The target is a Moraxella protein containing an opioid growth factor receptor (OGFr) conserved domain. The site is a largely helical surface near the C-terminal end of the sequence shown, where hydrophobic side chains lie among polar and charged ones.

Target sequence: MNQITQFLQRKVSDNKGRQLADIWAFSDFQLEHTHNYIQWLFPIDKPSANNRYAPVLTENDIELCRQDMRIQENLIFSFNMMLKFWGIERQDCQFILIANQPQNHKLWLTRYNHNQLRISRVIRSLGLLGQIQLAKDFQYFVIKTAYDSQKVSEETMQNWLIAFDASSV

Starting binder, a nanobody: QVQLQESGGGLVQAGGSLRLSCAASGSISSFLSLGWYRQAPGKLRELVAAITSNDFIFYADSVKGRFTISRDNAKNTVYLQMNSLKAEDTAVYYCNAARKGSTGLINYWGQGTQVTVSS

Co-folded model of the target and the binder:
Amino acid sequence: MNQITQFLQRKVSDNKGRQLADIWAFSDFQLEHTHNYIQWLFPIDKPSANNRYAPVLTENDIELCRQDMRIQENLIFSFNMMLKFWGIERQDCQFILIANQPQNHKLWLTRYNHNQLRISRVIRSLGLLGQIQLAKDFQYFVIKTAYDSQKVSEETMQNWLIAFDASSV
Amino acid sequence: QVQLQESGGGLVQAGGSLRLSCAASGSISSFLSLGWYRQAPGKLRELVAAITSNDFIFYADSVKGRFTISRDNAKNTVYLQMNSLKAEDTAVYYCNAARKGSTGLINYWGQGTQVTVSS
């Protein structure tokens, strides 16, 4: 019924006419320089300040997504794609930063980078849509990695700390 | 304006324990995160531990397994239990609370409490 739920089921397009599989086929260049897809891959319960067409999950949307195994599988596929783009390898709930990764995969480990906002959205969306332990483990990983690097701003790490909070942004 | 007041600091021998408390003048359930930071002389302030409103907890590697953060919403208090203290833990410890502002986070800080670990 709702466009976002059907989009995550691979039944309908987003507001730009892309189906989920079209975004899965994005190159690294497209993933970095397209700014209106992440809200469809990882929807949250709050409107986007920068994208008025971003879907906003209702409580009913959240419940439907949590119970739909196709959506859960597709969410994990989207997550693994973004992890690869950020130079992160995942085995179940364990995460490792890949050594000798290209510079375009390390941009989230700088002082300020727009991928840091994407990471916040992924954490929140995973948690809302029923991947609670995965969201918490990813949250811990990015904060620890950023903390150890000494390159990421304190503001960014605070935003990641609160990303899954029900009353946050 | 919410005020934060730390207590429980002091001088302790290495291997000893201290429990820091941070009392808030208002409800801590309204904050998105509560945390403890520390700053040693000549060093940058660093995050020690944080707890969020949905009970996500983070610890710096240097304290993990030795320190425990907790909260008591009924008392509007956040705690840091510090066990197996080391000389490297000597610092001023600051309580922090954060809530959503219009363009980012609004951070509230306590005045700090000195923790000194003697060898």
């Amino acid at each position: 019924m709702n466009q976002i739920t059907q989009f995550l089921q691979r039944k309908v397009s987003d507001n730009k006419g892309r189906q989920l599989a079209d975004i899965w086929a994005f190159s690294d260049f497209q993933l970095e320089h397209t700014h209106n897809y992440i809200q469809w891959l990882f929807p949250i319960d709050k409107p986007s300040a920068n994208n008025r067409y971003a879907p906003v999950l209702t409580e009913n949307d959240i419940e439907l997504c949590r119970q739909d195994m196709r959506i859960q599988e597709n969410l994990i596929f989207s997550f693994n794609m973004m992890l690869k783009f950020w130079g992160i390898e995942r085995q179940d709930c364990q995460f490792i930063l890949i050594a000798n990764q290209p510079q375009n995969h390390k941009l989230w480990l700088t002082r300020y980078n727009h991928n840091q906002l994407r990471i916040s959205r992924v954490i929140r969306s995973l948690g809302l849509l029923g991947q609670i332990q995965l969201a918490k483990d990813f949250q811990y990983f990015v904060i620890k990695t950023a903390y150890d690097s000494q390159k990421v701003s304190e503001e960014t790490m605070q935003n990641w700390l609160i990303a899954f909070d029900a009353s946050s942004v | 304006q919410v005020q934060l007041q730390e207590s429980g600091g002091g001088l302790v021998q290495a291997g000893g324990s201290l429990r820091l408390s941070c009392a808030a003048s208002g409800s801590i359930s309204s904050f998105l995160s509560l945390g403890w930071y520390r700053q040693a002389p000549g060093k940058l302030r660093e995050l020690v531990a944080a707890i969020t409103s949905n009970d996500f907890i983070f610890y710096a590697d240097s304290v993990k397994g030795r320190f425990t953060i907790s909260r008591d919403n009924a008392k509007n208090t956040v705690y840091l239990q510090m066990n197996s203290l080391k000389a490297e833990d000597t610092a001023v410890y600051y309580c922090n609370a954060a809530r959503k502002g219009s363009t980012g986070l609004i951070n509230y800080w306590g005045q700090g409490t000195q923790v000194t670990v003697s060898s």

Residues are numbered sequentially along each chain, without an antibody numbering scheme. All structures and binding effects here are computed rather than measured.

At the start, the binder's CDR2 lies against target residues including Tyr140, Ile143 and Leu161. CDR1 and CDR3 meet the target's Ile162, while the framework forms salt bridges with its Lys144 and Glu154. Each mutant is built on the baseline, the best design so far, and compared with it.

## Mutant 1: Phe56Ile

Swapping in Phe56Ile is predicted to leave the nanobody a far weaker binder. In CDR2, Phe56 rests against the target's Lys136, Gln139, Tyr140, Ile143 and Leu161, whereas the isoleucine mutant has no reliably modelled pose. Both side chains are hydrophobic, which suggests that shape matters: a branched chain may fit poorly where a flat ring sits. Phe56 stays.

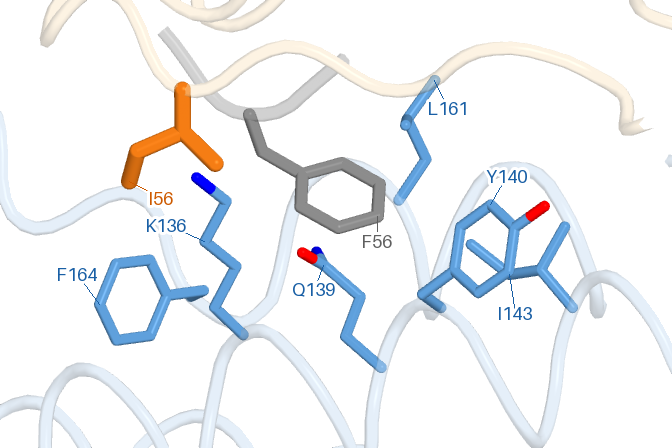
Phe56Ile, with the old side chain in gray, the new one in orange, and target residues including Lys136, Tyr140 and Leu161 in blue. These views use one predicted model apiece and draw its polar contacts as dashes; some don't hold up in repeat predictions, and the text doesn't count them.

## Mutant 2: Thr52Arg

The Thr52Arg mutant, set against the baseline, is a much weaker predicted binder. The compact CDR2 threonine touches the target's Leu161, and with arginine the binding arrangement becomes uncertain. A long, charged side chain probably finds too little room beside this leucine.

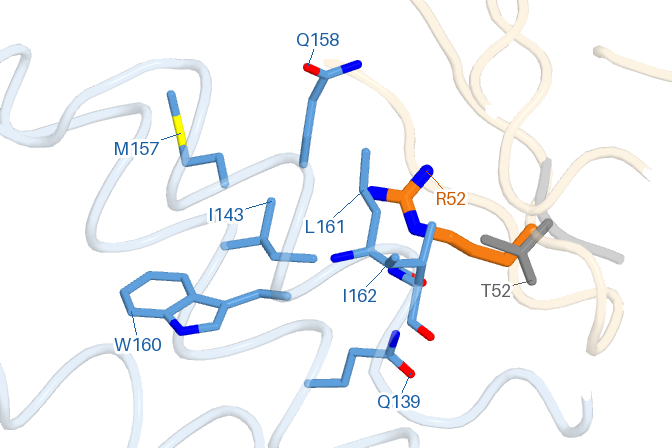
Thr52Arg laid onto the baseline pose, near the target's Ile143, Gln158 and Leu161.

## Mutant 3: Ser53Asn

When introduced into this binder, Ser53Asn has essentially no effect on predicted binding. Both CDR2 side chains hydrogen-bond to the target's Asp165, which may explain the tie, although the binder's Asn54 loses its packing against the target's Phe164. The baseline keeps serine.

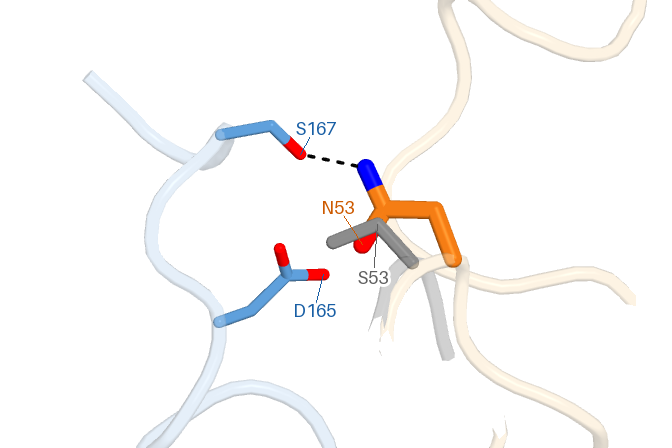
Ser53Asn beside the target's Asp165 and Ser167.

## Mutant 4: Phe56Gly/Ile57Leu/Phe58Ala

Against the baseline, the Phe56Gly/Ile57Leu/Phe58Ala mutant loses heavily on predicted affinity. It strips two rings from CDR2: Phe56 and also Phe58, which covers the target's Tyr140, Ile143, Lys144 and Tyr147. The binder's Ile57 only grazes that Tyr140. No convincing complex emerges, plausibly because so much packing surface is gone, though the three effects cannot be separated.

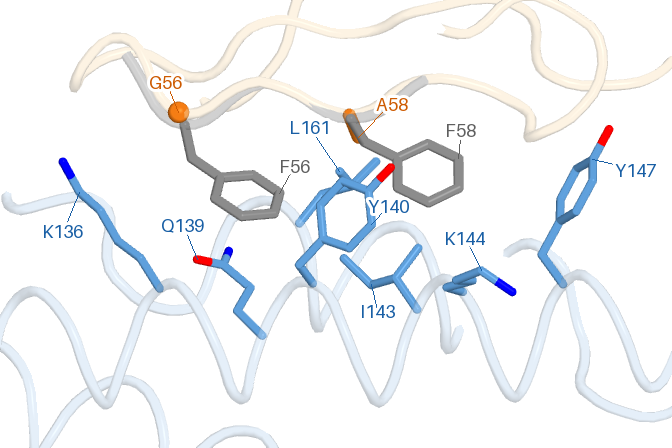
Phe56Gly and Phe58Ala laid onto the baseline pose, facing the target's Tyr140, Ile143 and Tyr147.

## Mutant 5: Phe56Tyr/Phe58Leu/Leu105Ser

Swapping in Phe56Tyr/Phe58Leu/Leu105Ser is expected to weaken binding greatly. Position 56 gains a hydroxyl, position 58 loses its ring, and a small polar residue replaces the CDR3 leucine that contacts the target's Gln158 and Ile162. Any of these could disturb packing, and without a dependable pose the cause remains open.

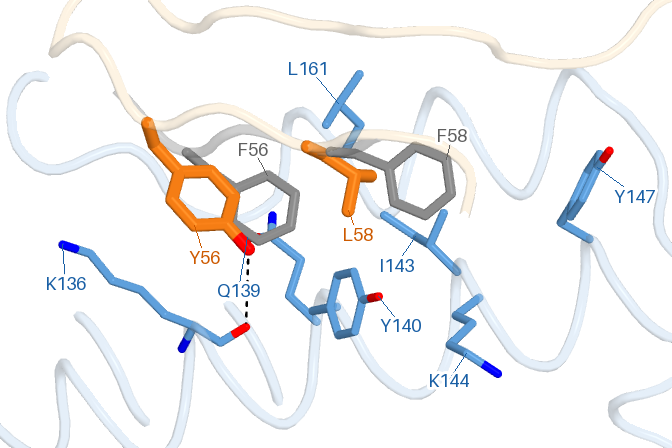
Phe56Tyr and Phe58Leu near the target's Lys136, Tyr140, Ile143 and Tyr147.

## Mutant 6: Asn54Ser/Ile57Pro/Leu105Met

Set against the baseline, Asn54Ser/Ile57Pro/Leu105Met is computed to bind far more weakly. In the baseline, Asn54 of CDR2 touches the target's Phe164 and hydrogen-bonds to its backbone. The mutant's contacts cannot be assigned with confidence. Proline may distort CDR2 by restricting its backbone, but the serine and the flexible CDR3 methionine are not tested alone.

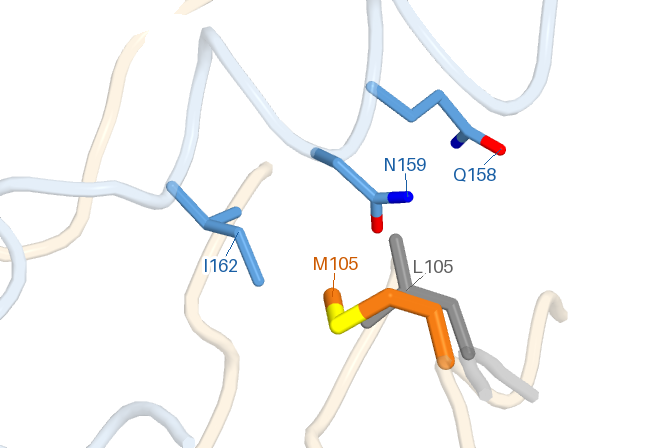
Leu105Met laid onto the baseline pose, beside the target's Gln158, Asn159 and Ile162.

## Mutant 7: Leu32Tyr

When introduced into CDR1, Leu32Tyr severely impairs predicted binding. Tyrosine keeps leucine's contact with the target's Ile162 and also reaches Ser167. However, the binder's Ser53 loses its hydrogen bond to target Asp165, and its Asn54 no longer packs against target Phe164. The larger ring seems to gain its contact at the expense of the neighbouring loop.

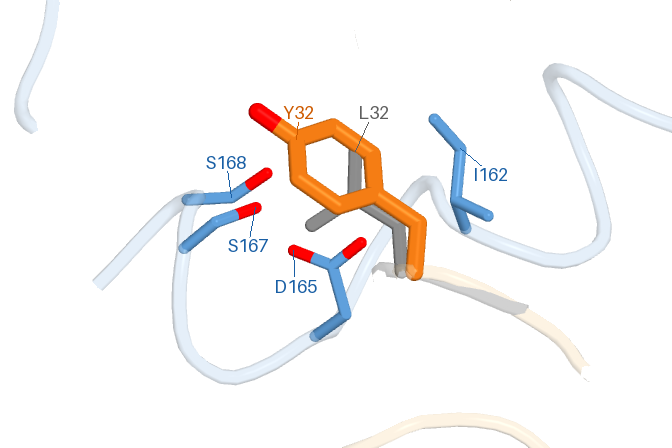
Leu32Tyr with the target's Ile162, Asp165 and Ser167.

## Mutant 8: Phe56His

Against the baseline, still the starting design, Phe56His wins on predicted affinity. Histidine keeps the contact with the target's Lys136 and picks up Phe164, giving up phenylalanine's other packing. Unlike isoleucine, it preserves a flat ring, which may suit this spot.

The framework contacts shift too. The binder's Leu44 gains a backbone hydrogen bond to target Tyr147 and touches target Gln150, while its Glu46 now packs against that tyrosine. Hydrogen bonds from the binder's Glu46, Leu47 and Asn54 disappear, so no single contact explains the gain. This mutant becomes the baseline.

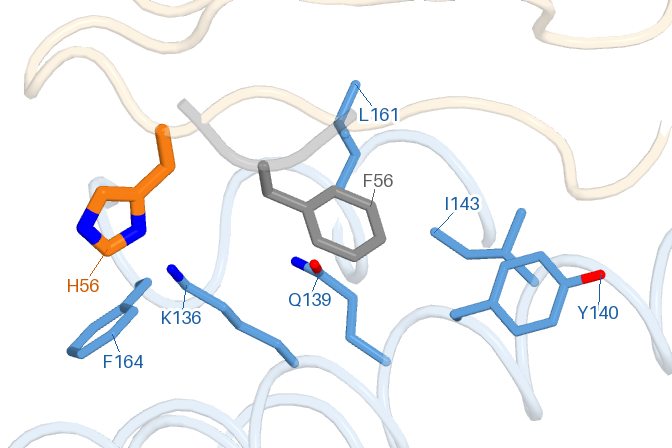
Phe56His among the target's Lys136, Gln139, Tyr140 and Phe164.

## Mutant 9: Phe58Asp

Swapping in Phe58Asp is predicted to produce a much weaker binder. In the current baseline, Phe58 sits on the target's Tyr140, Ile143 and Leu161, but with aspartate no trustworthy pose is found. The likely cost is losing the ring while placing a charge against a nonpolar patch.

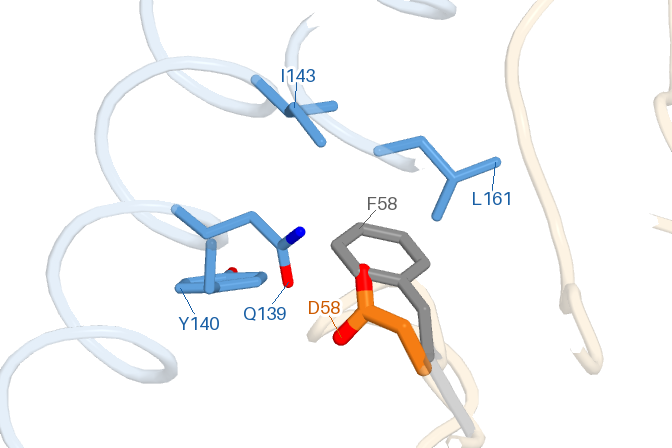
Phe58Asp laid onto the baseline pose, facing the target's Tyr140, Ile143 and Leu161.

## Mutant 10: Ala98Leu

The Ala98Leu mutant, set against the baseline, is a stronger predicted binder. Alanine in CDR3 scarcely reaches the target's Gln158, whereas leucine packs against it. The binder's framework Tyr37 also gains a hydrogen bond to that glutamine, and its Leu105 now contacts target Asn159. The longer side chain appears to fill unused space. Leu98 joins His56 in the baseline.

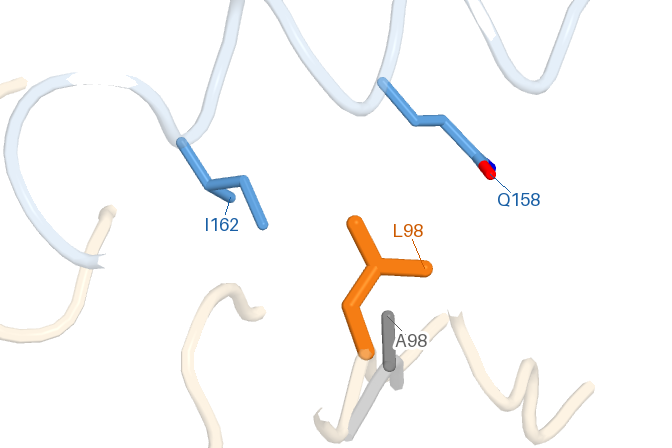
Ala98Leu beside the target's Gln158 and Ile162.

## Mutant 11: Phe58Leu/Asn96Val/Asn107Tyr

When introduced together, Phe58Leu/Asn96Val/Asn107Tyr sharply impair modelled binding. Besides removing the ring at 58, they replace two CDR3 amides near the target's Gln158: Asn107 hydrogen-bonds to it, and Asn96 only brushes it. The mutant cannot be placed reliably, and either lost packing or lost polar contact could contribute.

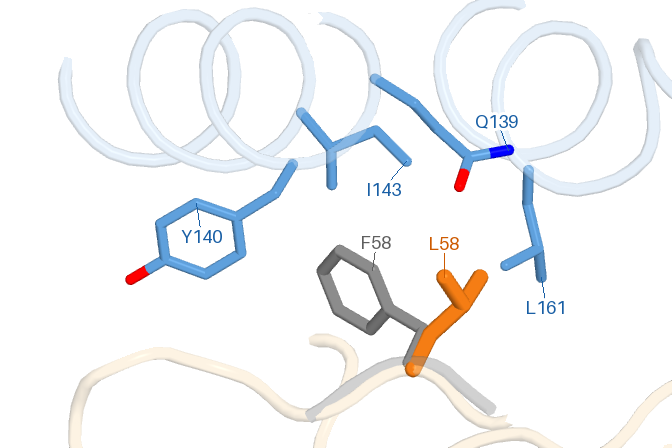
Phe58Leu laid onto the baseline pose, near the target's Tyr140, Ile143 and Leu161.

## Mutant 12: Ser33Ala

Against the baseline, Ser33Ala loses on predicted affinity by a wide margin. At this CDR1 position, both residues make only marginal contact with the target's Leu161 and Ile162. Elsewhere, the binder's Leu44 loses its backbone hydrogen bond to target Tyr147, and its Leu47 comes off target Leu161. The local contacts do not explain so large a drop, though the serine hydroxyl might support the binder's own conformation.

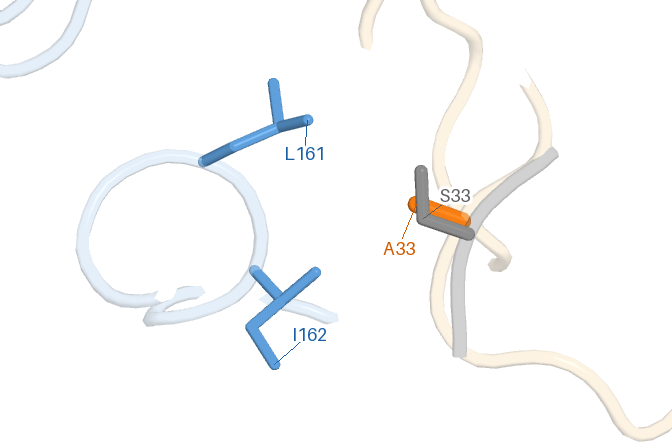
Ser33Ala next to the target's Leu161 and Ile162.

## Mutant 13: Asn54Ser/His56Phe/Leu105Ile

Swapping in Asn54Ser/His56Phe/Leu105Ile is expected to make the nanobody a stronger binder. Ser54 retains the hydrogen bonds that Asn54 now makes to the target's Asp165, and packs against Phe164 instead of that aspartate. Restoring Phe56 trades histidine's current hydrogen bond to target Gln139 for the broad packing seen at the start. Ile105 keeps leucine's target partners, Gln158, Asn159 and Ile162.

In CDR1, Leu32 gains contacts with the target's Asp165 and Ala166, and the binder's Ser33 settles against target Leu161, while framework Leu44 and Leu47 lose contacts. No one replacement can take the credit, especially as histidine outperforms phenylalanine in the earlier background. All three are carried forward.

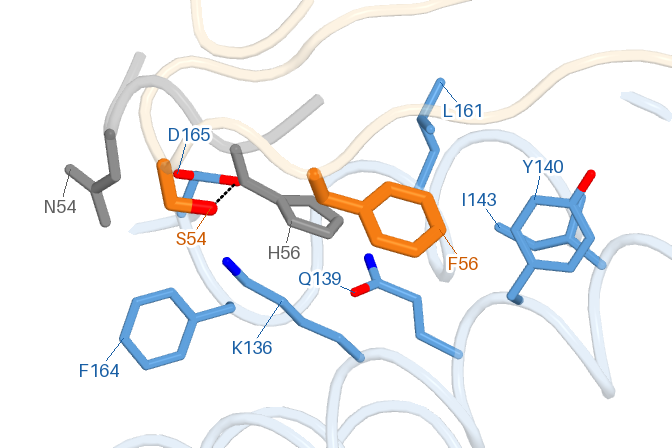
His56Phe and Asn54Ser with the target's Gln139, Tyr140, Phe164 and Asp165.

## Mutant 14: Phe58Ser

Set against the new baseline, Phe58Ser is a far weaker predicted binder. The ring here lies against the target's Tyr140, Ile143 and Lys144, and the serine mutant has no well-defined placement. Since neutral serine fails as aspartate does, the shared problem is probably lost hydrophobic bulk rather than charge alone.

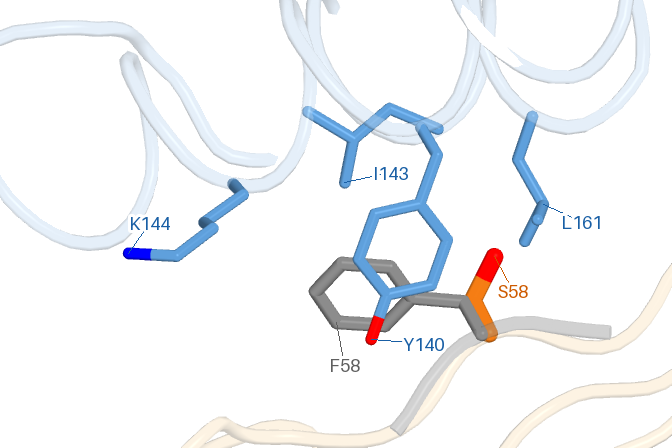
Phe58Ser laid onto the baseline pose, facing the target's Tyr140, Ile143 and Lys144.

## Mutant 15: Ala50Ile

When introduced into CDR2, Ala50Ile greatly impairs predicted binding. Alanine already packs against the target's Leu161, and isoleucine leaves the pose in doubt. Whereas position 98 apparently has room to grow, added bulk here probably crowds the interface.

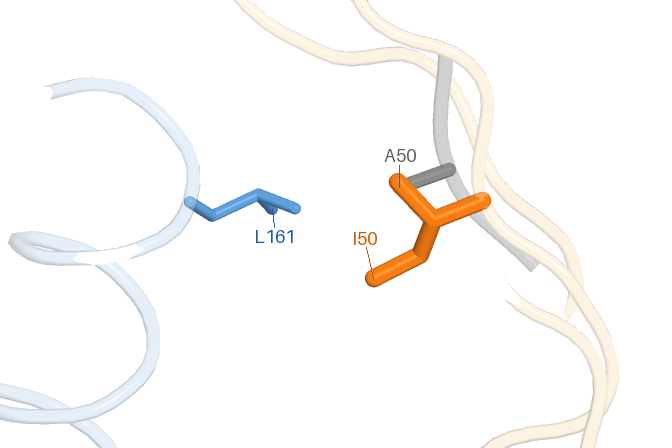
Ala50Ile beside the target's Leu161.

The best design overall is mutant 13, which differs from the start by Asn54Ser/Ala98Leu/Leu105Ile. It is predicted to bind far better than the starting nanobody, with a confidently modelled interface.

Final sequence: QVQLQESGGGLVQAGGSLRLSCAASGSISSFLSLGWYRQAPGKLRELVAAITSSDFIFYADSVKGRFTISRDNAKNTVYLQMNSLKAEDTAVYYCNALRKGSTGIINYWGQGTQVTVSS

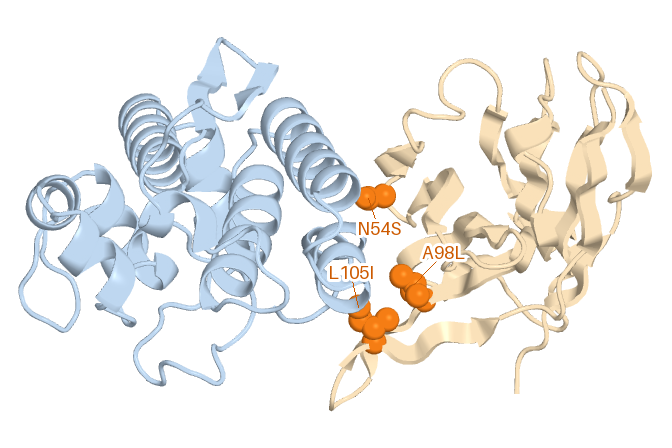
The whole final complex, with the target in pale blue, the binder in pale orange and the side chains that differ from the start as orange spheres.

The predictions favor a binder that lays two CDR2 rings on the target's surface around Tyr140 and Ile143: phenylalanine at 58, and phenylalanine or histidine at 56, depending on the background. They also favor aliphatic CDR3 side chains, leucine at 98 and isoleucine or leucine at 105, against the target's Gln158 and Ile162. Around this core, serine or asparagine at binder positions 53 and 54 can hydrogen-bond to target Asp165, the binder's Tyr37 and Asn107 engage target Gln158, and the framework keeps its salt bridges.

Binder positions 50 and 52, facing the target's Leu161, are best kept small, and position 33 is best left as serine. The replacements to avoid are small polar or charged residues at 58, isoleucine at 56 and tyrosine at 32. Extra bulk looks useful where a side chain falls short of the target, and risky where it already fits.